The target is an amino acid-binding protein from Methanomassiliicoccales, possibly a single domain of it.

Target sequence: MRVNVDLRLKDVPGQLIGALEPIAKNDGNIVGVVHSHDKVSAGRIGVNLTFEVTGEKVLDKIVGEWKERGVDILKIDHLFETFPLEYVIVGDVSPNEMKRITDGIQALGDVESIDVRYSISTSKEKAALISGKVRNKETIKKANRFMRDRAKRSGFLMIRGFGD

Starting minibinder sequence: SGEAAAEILADKVLEALKDKDVVTMKLIAKNKKGKEVIAYIRDGKEARKESREELKDILVEALTKILNAVSDGDDEVFLKMIVQ

The two are predicted to dock like this:
């Protein structure tokens, strides 16, 4: 998982290295460091860190070590891993039915994005690509069930699995 | 007929391959009844000379055939595309 944090450090030698050490100790991969002198106030400096860890338990250890060292934690953002959700549907699907499909997928929760692209062949057959990103693999299973039910009820063909 | 879906799927494959040399492709389609249809697309001795448009036409034809062969009245098809 990727994490972005805003820290406030004492403006003394070695404090930046000392803030990075808990990440390295816990096998974290440091992706980016942004150091700001513009935020020097009351002898403190601002640092934004981006790093990768294996899970929440590791992050909790890192946070605990920062607290023990007197590091101020201003903000922690979790950058979620996303998984592809892709379908091709074949048939005469109305705009209202497509809205029901996209709304239904979003209602499953943990949906990052959904895009729809239409295509019409030279034989006037209609197909659409539904492309999405979800934050939870379990949502893919729910979406597969939802799409299967919609295909049966609305009489379209659903094609999946090609996005893996 | 499956041609519209094949057009979309061929574009997806070509996008994924734009910076790769393609030697072979294996297309596997399955329906809910367990019927499986496999197509092989080989680039042959002269595939390095083929344009991306020619490869798209080959993909569209193969995908159309396997989708029609596996879509025996079912409302769901599982499709895998494997590139070597």

All structures and outcomes here are computed predictions, not experimental measurements.

## Variant 1: Phe78→Glu

Phe78→Glu is predicted to be favorable for binding to the target. In binder strand 3, Phe78 lies against target Arg160 and Gly161. Glutamate instead forms a salt bridge with Arg160, suggesting that a complementary charge suits this arginine better than an aromatic ring does. Elsewhere, binder Leu9 gains contact with target Ile159, and binder Asp75 loses contact with target Ala151. The variant becomes the parent sequence, on which the next edit is made and against which it is judged.

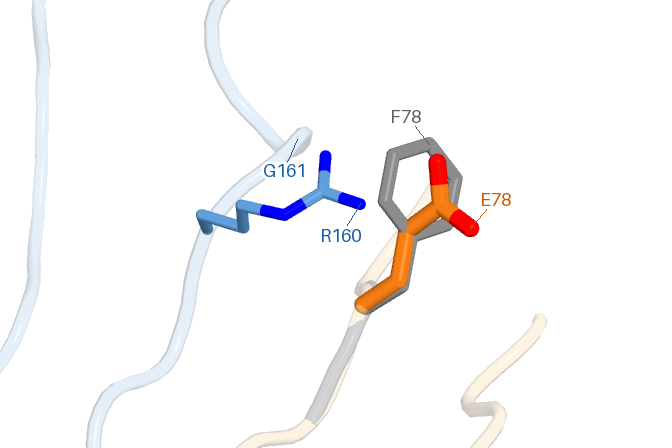
Phe78→Glu beside target Arg160 and Gly161, with the old side chain gray, the new one orange and target residues blue. These views use one predicted model apiece and draw its polar contacts as dashes; the discussion ignores those that don't recur across predictions.

## Variant 2: Ala4→His

Ala4→His leaves the binder's modelled hold on the target looser than that of the parent sequence. Ala4, in helix 1, rests on target Glu125 and Ala127, whereas histidine contacts and hydrogen-bonds to target Ser121. Binder Glu3 loses its backbone hydrogen bond to target Glu125, although binder Asp75 and Val77 pick up contacts with target Ala151 and Leu157, respectively. The larger side chain may unseat the start of the helix, at a cost the new contacts do not repay. Ala4 is retained.

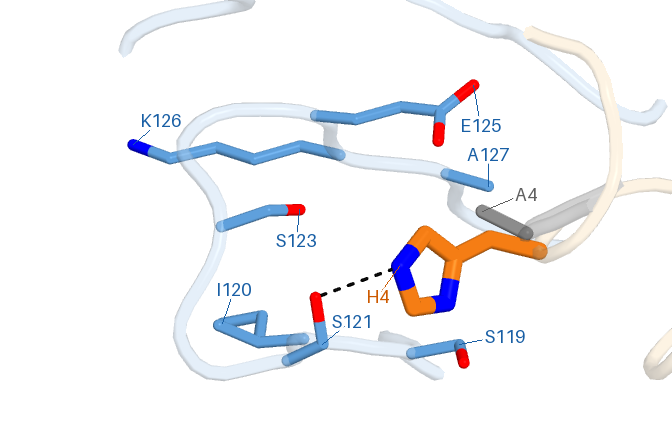
Ala4→His with nearby target residues, including Ser121, Glu125 and Ala127.

## Variant 3: Lys80→Tyr

With Lys80→Tyr, the predicted affinity for the target falls sharply. Lys80, in strand 3, forms a salt bridge with target Asp164 that a neutral tyrosine cannot reproduce. Loss of this charge pair is a plausible cause, but the variant cannot be placed reliably on the target, so the contacts of the new ring are unknown. Lys80 stays.

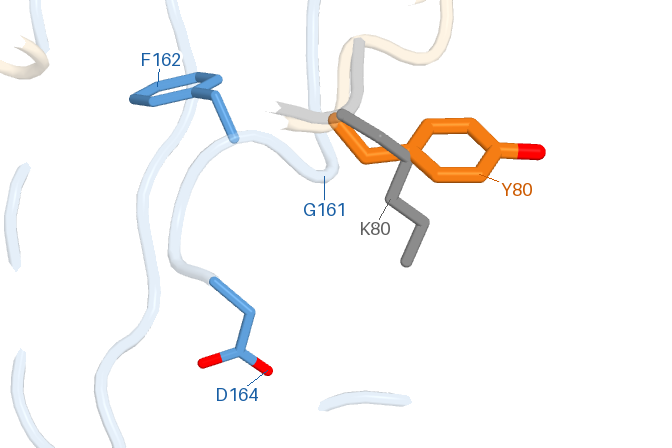
Lys80→Tyr with target Gly161, Phe162 and Asp164.

## Variant 4: Ala5→Glu

The Ala5→Glu variant, modelled in complex with the target, appears to be a much weaker binder. Ala5, in helix 1, only grazes a nonpolar patch formed by target Val88, Val90, Ala127 and Ile159. No dependable binding geometry emerges with glutamate. The likely difficulty is added bulk in a confined space, perhaps compounded by burying a charge. The edit is discarded.

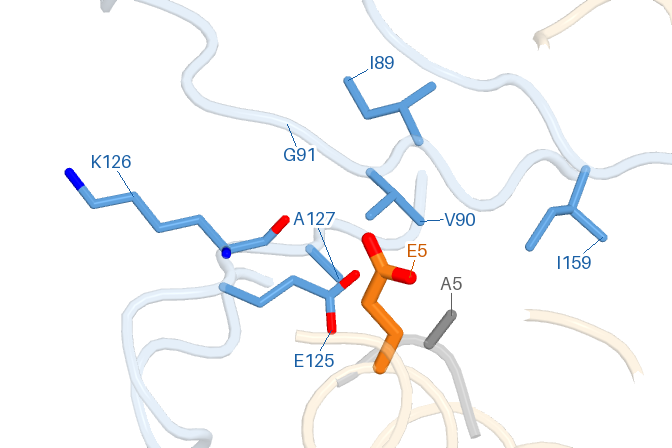
Ala5→Glu, overlaid on the pose of the parent sequence, with target residues including Val90, Ala127 and Ile159.

## Variant 5: Val13→Tyr

Val13→Tyr probably improves binding, according to the prediction. Val13, in helix 1, makes no persistent contact with the target, but the longer tyrosine reaches target Phe162. Binder Asp75 also regains its contact with target Ala151. The benefit plausibly comes from aromatic packing at a position that previously contributed no direct interaction. Tyr13 joins Glu78 in the parent sequence.

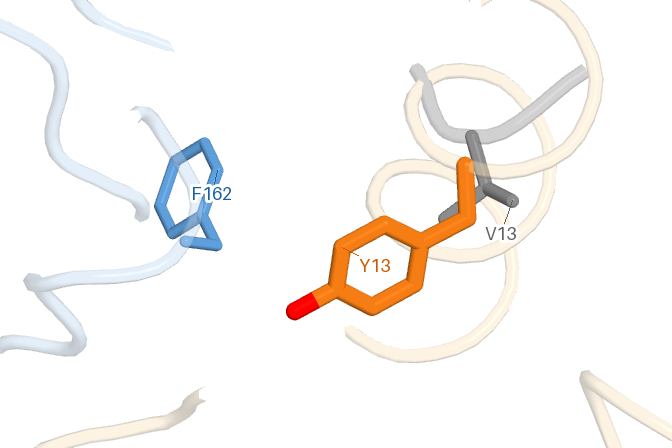
Val13→Tyr with target Phe162.

## Variant 6: Ala5→Leu

Ala5→Leu is computed to be strongly unfavorable for binding. Leucine packs against target Val88, Val90 and Ile159, which alanine only brushes. However, binder Leu9 loses contact with target Ile159, and the salt bridge between binder Lys80 and target Asp164 disappears. Matching the hydrophobic character of the patch seems insufficient, as a larger side chain may wedge the two surfaces apart. Ala5 is kept.

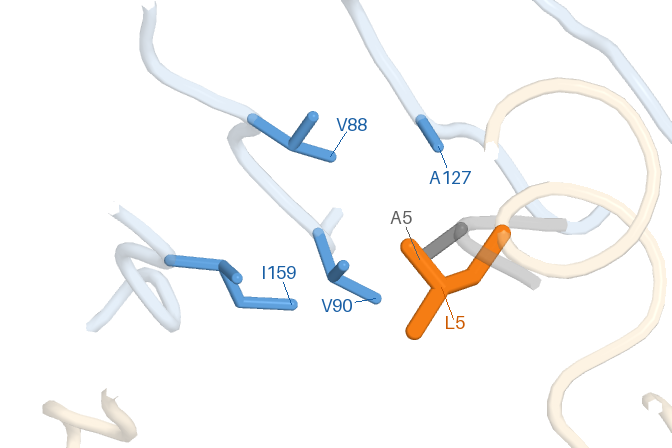
Ala5→Leu with target Val88, Val90, Ala127 and Ile159.

## Variant 7: Val77→Tyr

Val77→Tyr leaves the predicted grip on the target far looser than that of the parent sequence. Val77 helps pair strand 3 with the target through main-chain hydrogen bonds to target Met158 and Arg160. Tyrosine preserves these and adds contact with target Leu157, but binder Leu9 and Leu79 both lose their packing against target Ile159, and binder Lys80 no longer pairs with target Asp164. Accommodating the ring appears to disturb more valuable interactions nearby. The edit is not carried forward.

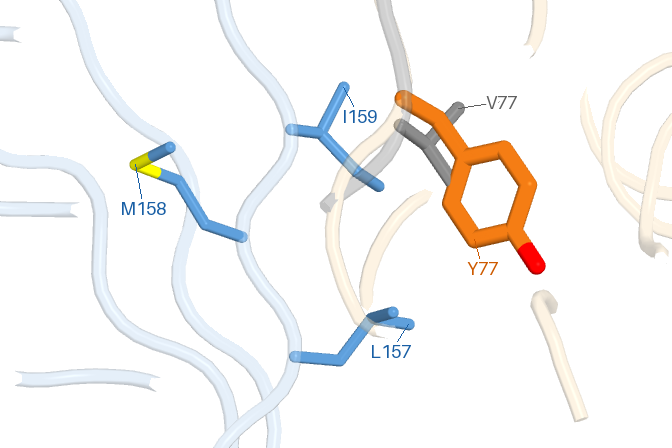
Val77→Tyr with target Leu157, Met158 and Ile159.

## Variant 8: Ile8→Ala

With Ile8→Ala, the computed affinity drops steeply. From helix 1, Ile8 covers target Val88, Ser119, Ala127, Ala128 and Leu129, while alanine keeps only marginal contact with Ser119 and Leu129. Binder Ala4 gains contact with target Ala127, but binder Leu9 and Lys80 lose their respective interactions with target Ile159 and Asp164. The bulk of isoleucine is probably needed to fill this largely nonpolar part of the interface. Ile8 remains.

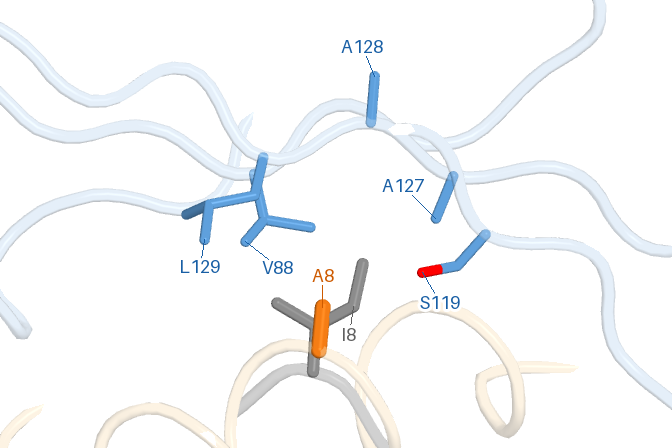
Ile8→Ala with target Val88, Ser119, Ala127, Ala128 and Leu129.

## Variant 9: Lys12→Tyr

Modelled with the target, the Lys12→Tyr variant seems to be a stronger binder. Lys12, in helix 1, forms a salt bridge with target Glu86. Tyrosine gives this up and lies against target Phe162, which binder Tyr13 also contacts. Additional packing around that ring may be worth more than the charge pair, since salt bridges must compete with the hydration of both partners. Tyr12 enters the parent sequence.

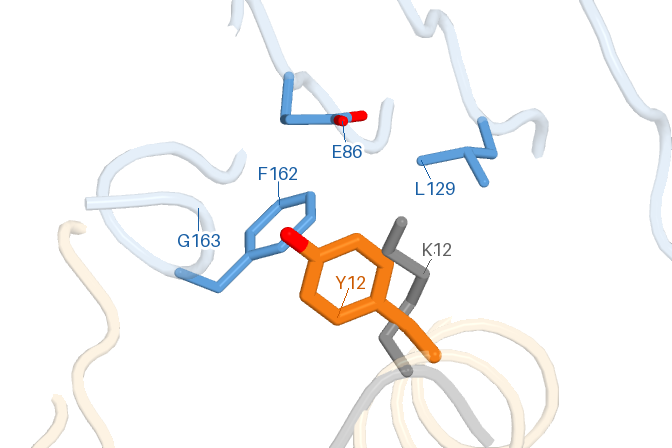
Lys12→Tyr with target Glu86, Leu129, Phe162 and Gly163.

## Variant 10: Ala69→Lys

Ala69→Lys is expected to make little or no difference to binding. At this position in helix 2, neither alanine nor lysine engages the target consistently, so the added length and positive charge presumably find no partner. The parent sequence is unchanged.

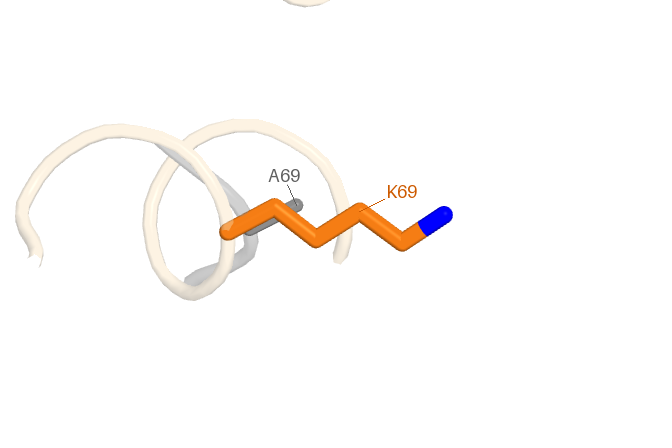
Ala69→Lys, with no target residue near enough to be drawn.

## Variant 11: Ala69→Ser

Ala69→Ser has essentially no effect on predicted binding. Like the alanine it replaces, the small polar serine forms no lasting contact with the target. Together with the lysine result, this suggests that position 69 has little influence on the interface. Ala69 is retained.

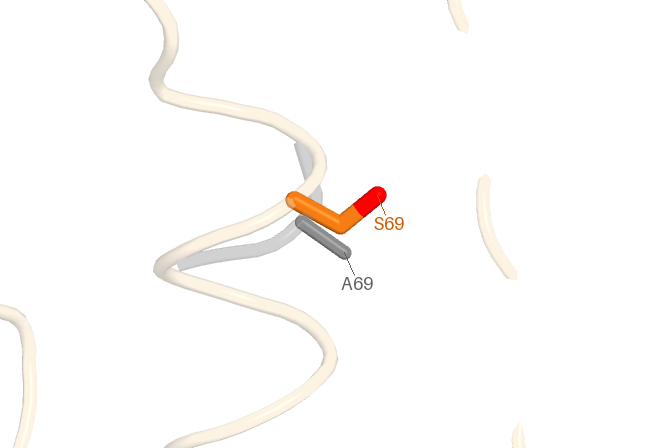
Ala69→Ser, with no target residue within drawing range.

## Variant 12: Ala5→Leu

Ala5→Leu, now made in the parent sequence carrying Tyr12, leaves the modelled hold on the target much looser. Alanine sits lightly against target Val88, Val90, Ala127 and Ile159, and this time the leucine variant yields no trustworthy arrangement of the complex. The result is consistent with a size limit at position 5 that Tyr12 does not relieve. The edit is again discarded.

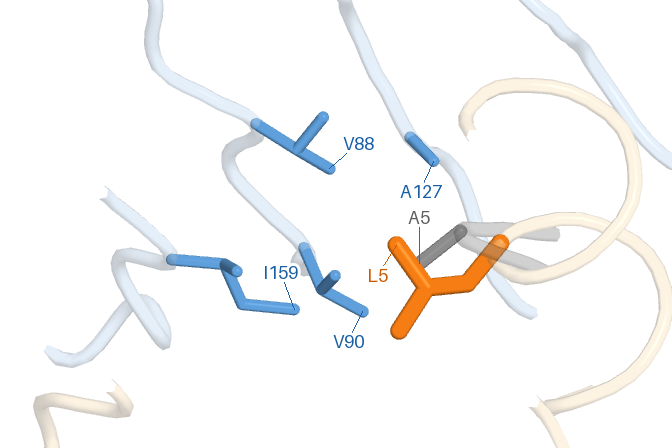
Ala5→Leu among target Val88, Val90, Ala127 and Ile159.

## Variant 13: Leu79→Trp

With Leu79→Trp, the expected affinity for the target falls greatly. Leu79, in strand 3, sets its side chain against target Ile159 while its backbone hydrogen-bonds to the backbone of target Arg160 and Phe162. The placement of the tryptophan variant is too uncertain to assign contacts. One interpretation is that the large indole ring cannot fit while the strands remain paired. Leu79 stays.

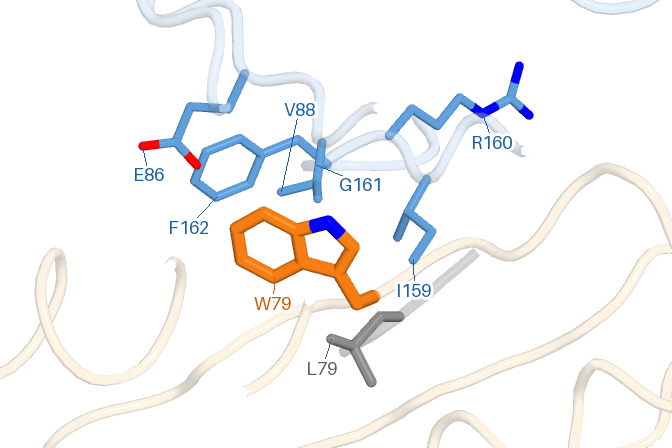
Leu79→Trp with target residues including Val88, Ile159, Arg160 and Phe162.

## Variant 14: Ala5→Ile

In the modelled complex, the Ala5→Ile variant looks like a far weaker binder. The glancing contacts of alanine give way to packing against target Val90, while binder Ile8 loses contact with target Ala128 and binder Leu9 with target Ile159. Glutamate, leucine and isoleucine differ in charge or branching, but all are larger than alanine, making crowding the simplest shared explanation. Ala5 is kept.

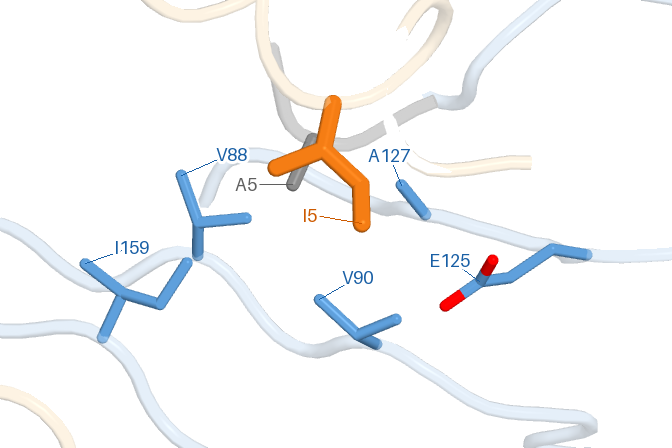
Ala5→Ile with target Val88, Val90, Glu125, Ala127 and Ile159.

## Variant 15: Tyr40→Thr

Tyr40→Thr is predicted to improve binding. Position 40 lies in binder strand 2, where neither residue makes sustained contact with the target. Elsewhere, binder Gly2 recovers a backbone hydrogen bond to target Glu125 that is also present in the starting design. The effect may be indirect, and the contacts do not explain how the edit produces it. Thr40 is carried forward.

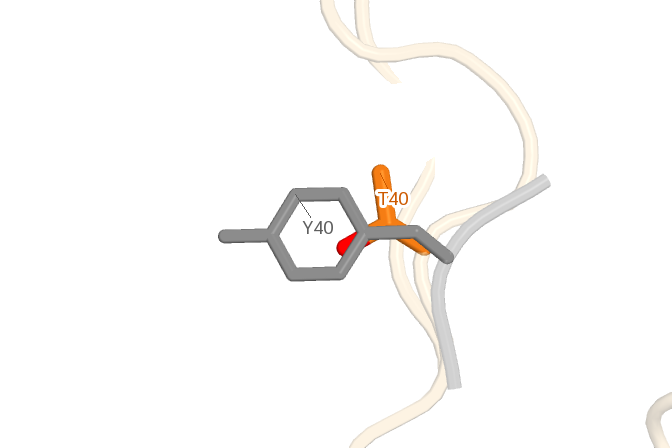
Tyr40→Thr, with no target residue close enough to appear.

## Final design and target preferences

The best design overall is variant 15, which carries Lys12→Tyr + Val13→Tyr + Tyr40→Thr + Phe78→Glu. It is predicted to bind far better than the starting design, and its interface is modelled with confidence.

Final sequence: SGEAAAEILADYYLEALKDKDVVTMKLIAKNKKGKEVIATIRDGKEARKESREELKDILVEALTKILNAVSDGDDEVELKMIVQ

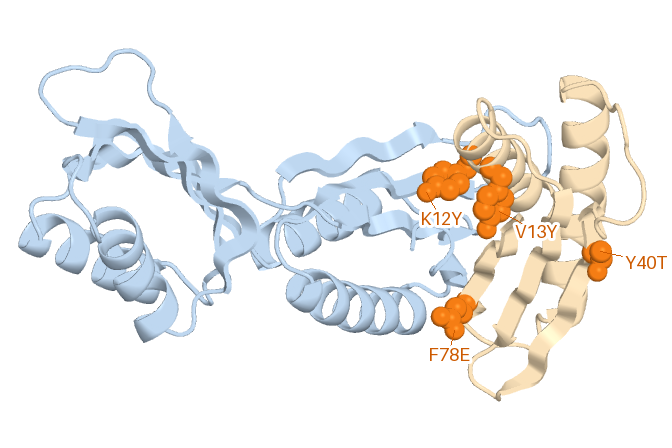
The whole final complex, with the target pale blue, the binder pale orange and side chains that differ from the start as orange spheres.

The predictions favor a binder whose backbone, at Asp75, Val77 and Leu79, pairs with that of target Met158, Arg160 and Phe162. Complementary charges accompany this pairing: binder Glu76 meets target Arg148 and Arg160, binder Glu78 also meets Arg160, and binder Lys80 meets target Asp164. Between these charged residues, positions 77 and 79 fare better with moderate aliphatic side chains than with the aromatic ones tried.

In binder helix 1, the predictions favor small residues at positions 4 and 5, a substantial hydrophobic side chain at 8, and tyrosines at 12 and 13 against target Phe162. Binder Leu9 and Leu67 add nonpolar packing on target Ile159, and binder Ser1 and Gly2 hydrogen-bond to target Glu125, although these positions, like 75 and 76, are not tested by any edit. Away from the interface, threonine is preferred to tyrosine at 40, and position 69 tolerates both replacements tried.

The changes to avoid, by these predictions, are enlarging binder Ala4 or especially Ala5, trimming Ile8, placing bulky rings at 77 or 79, and exchanging Lys80 for tyrosine. A new local contact is not enough in itself, particularly when it comes at the expense of packing around target Ile159.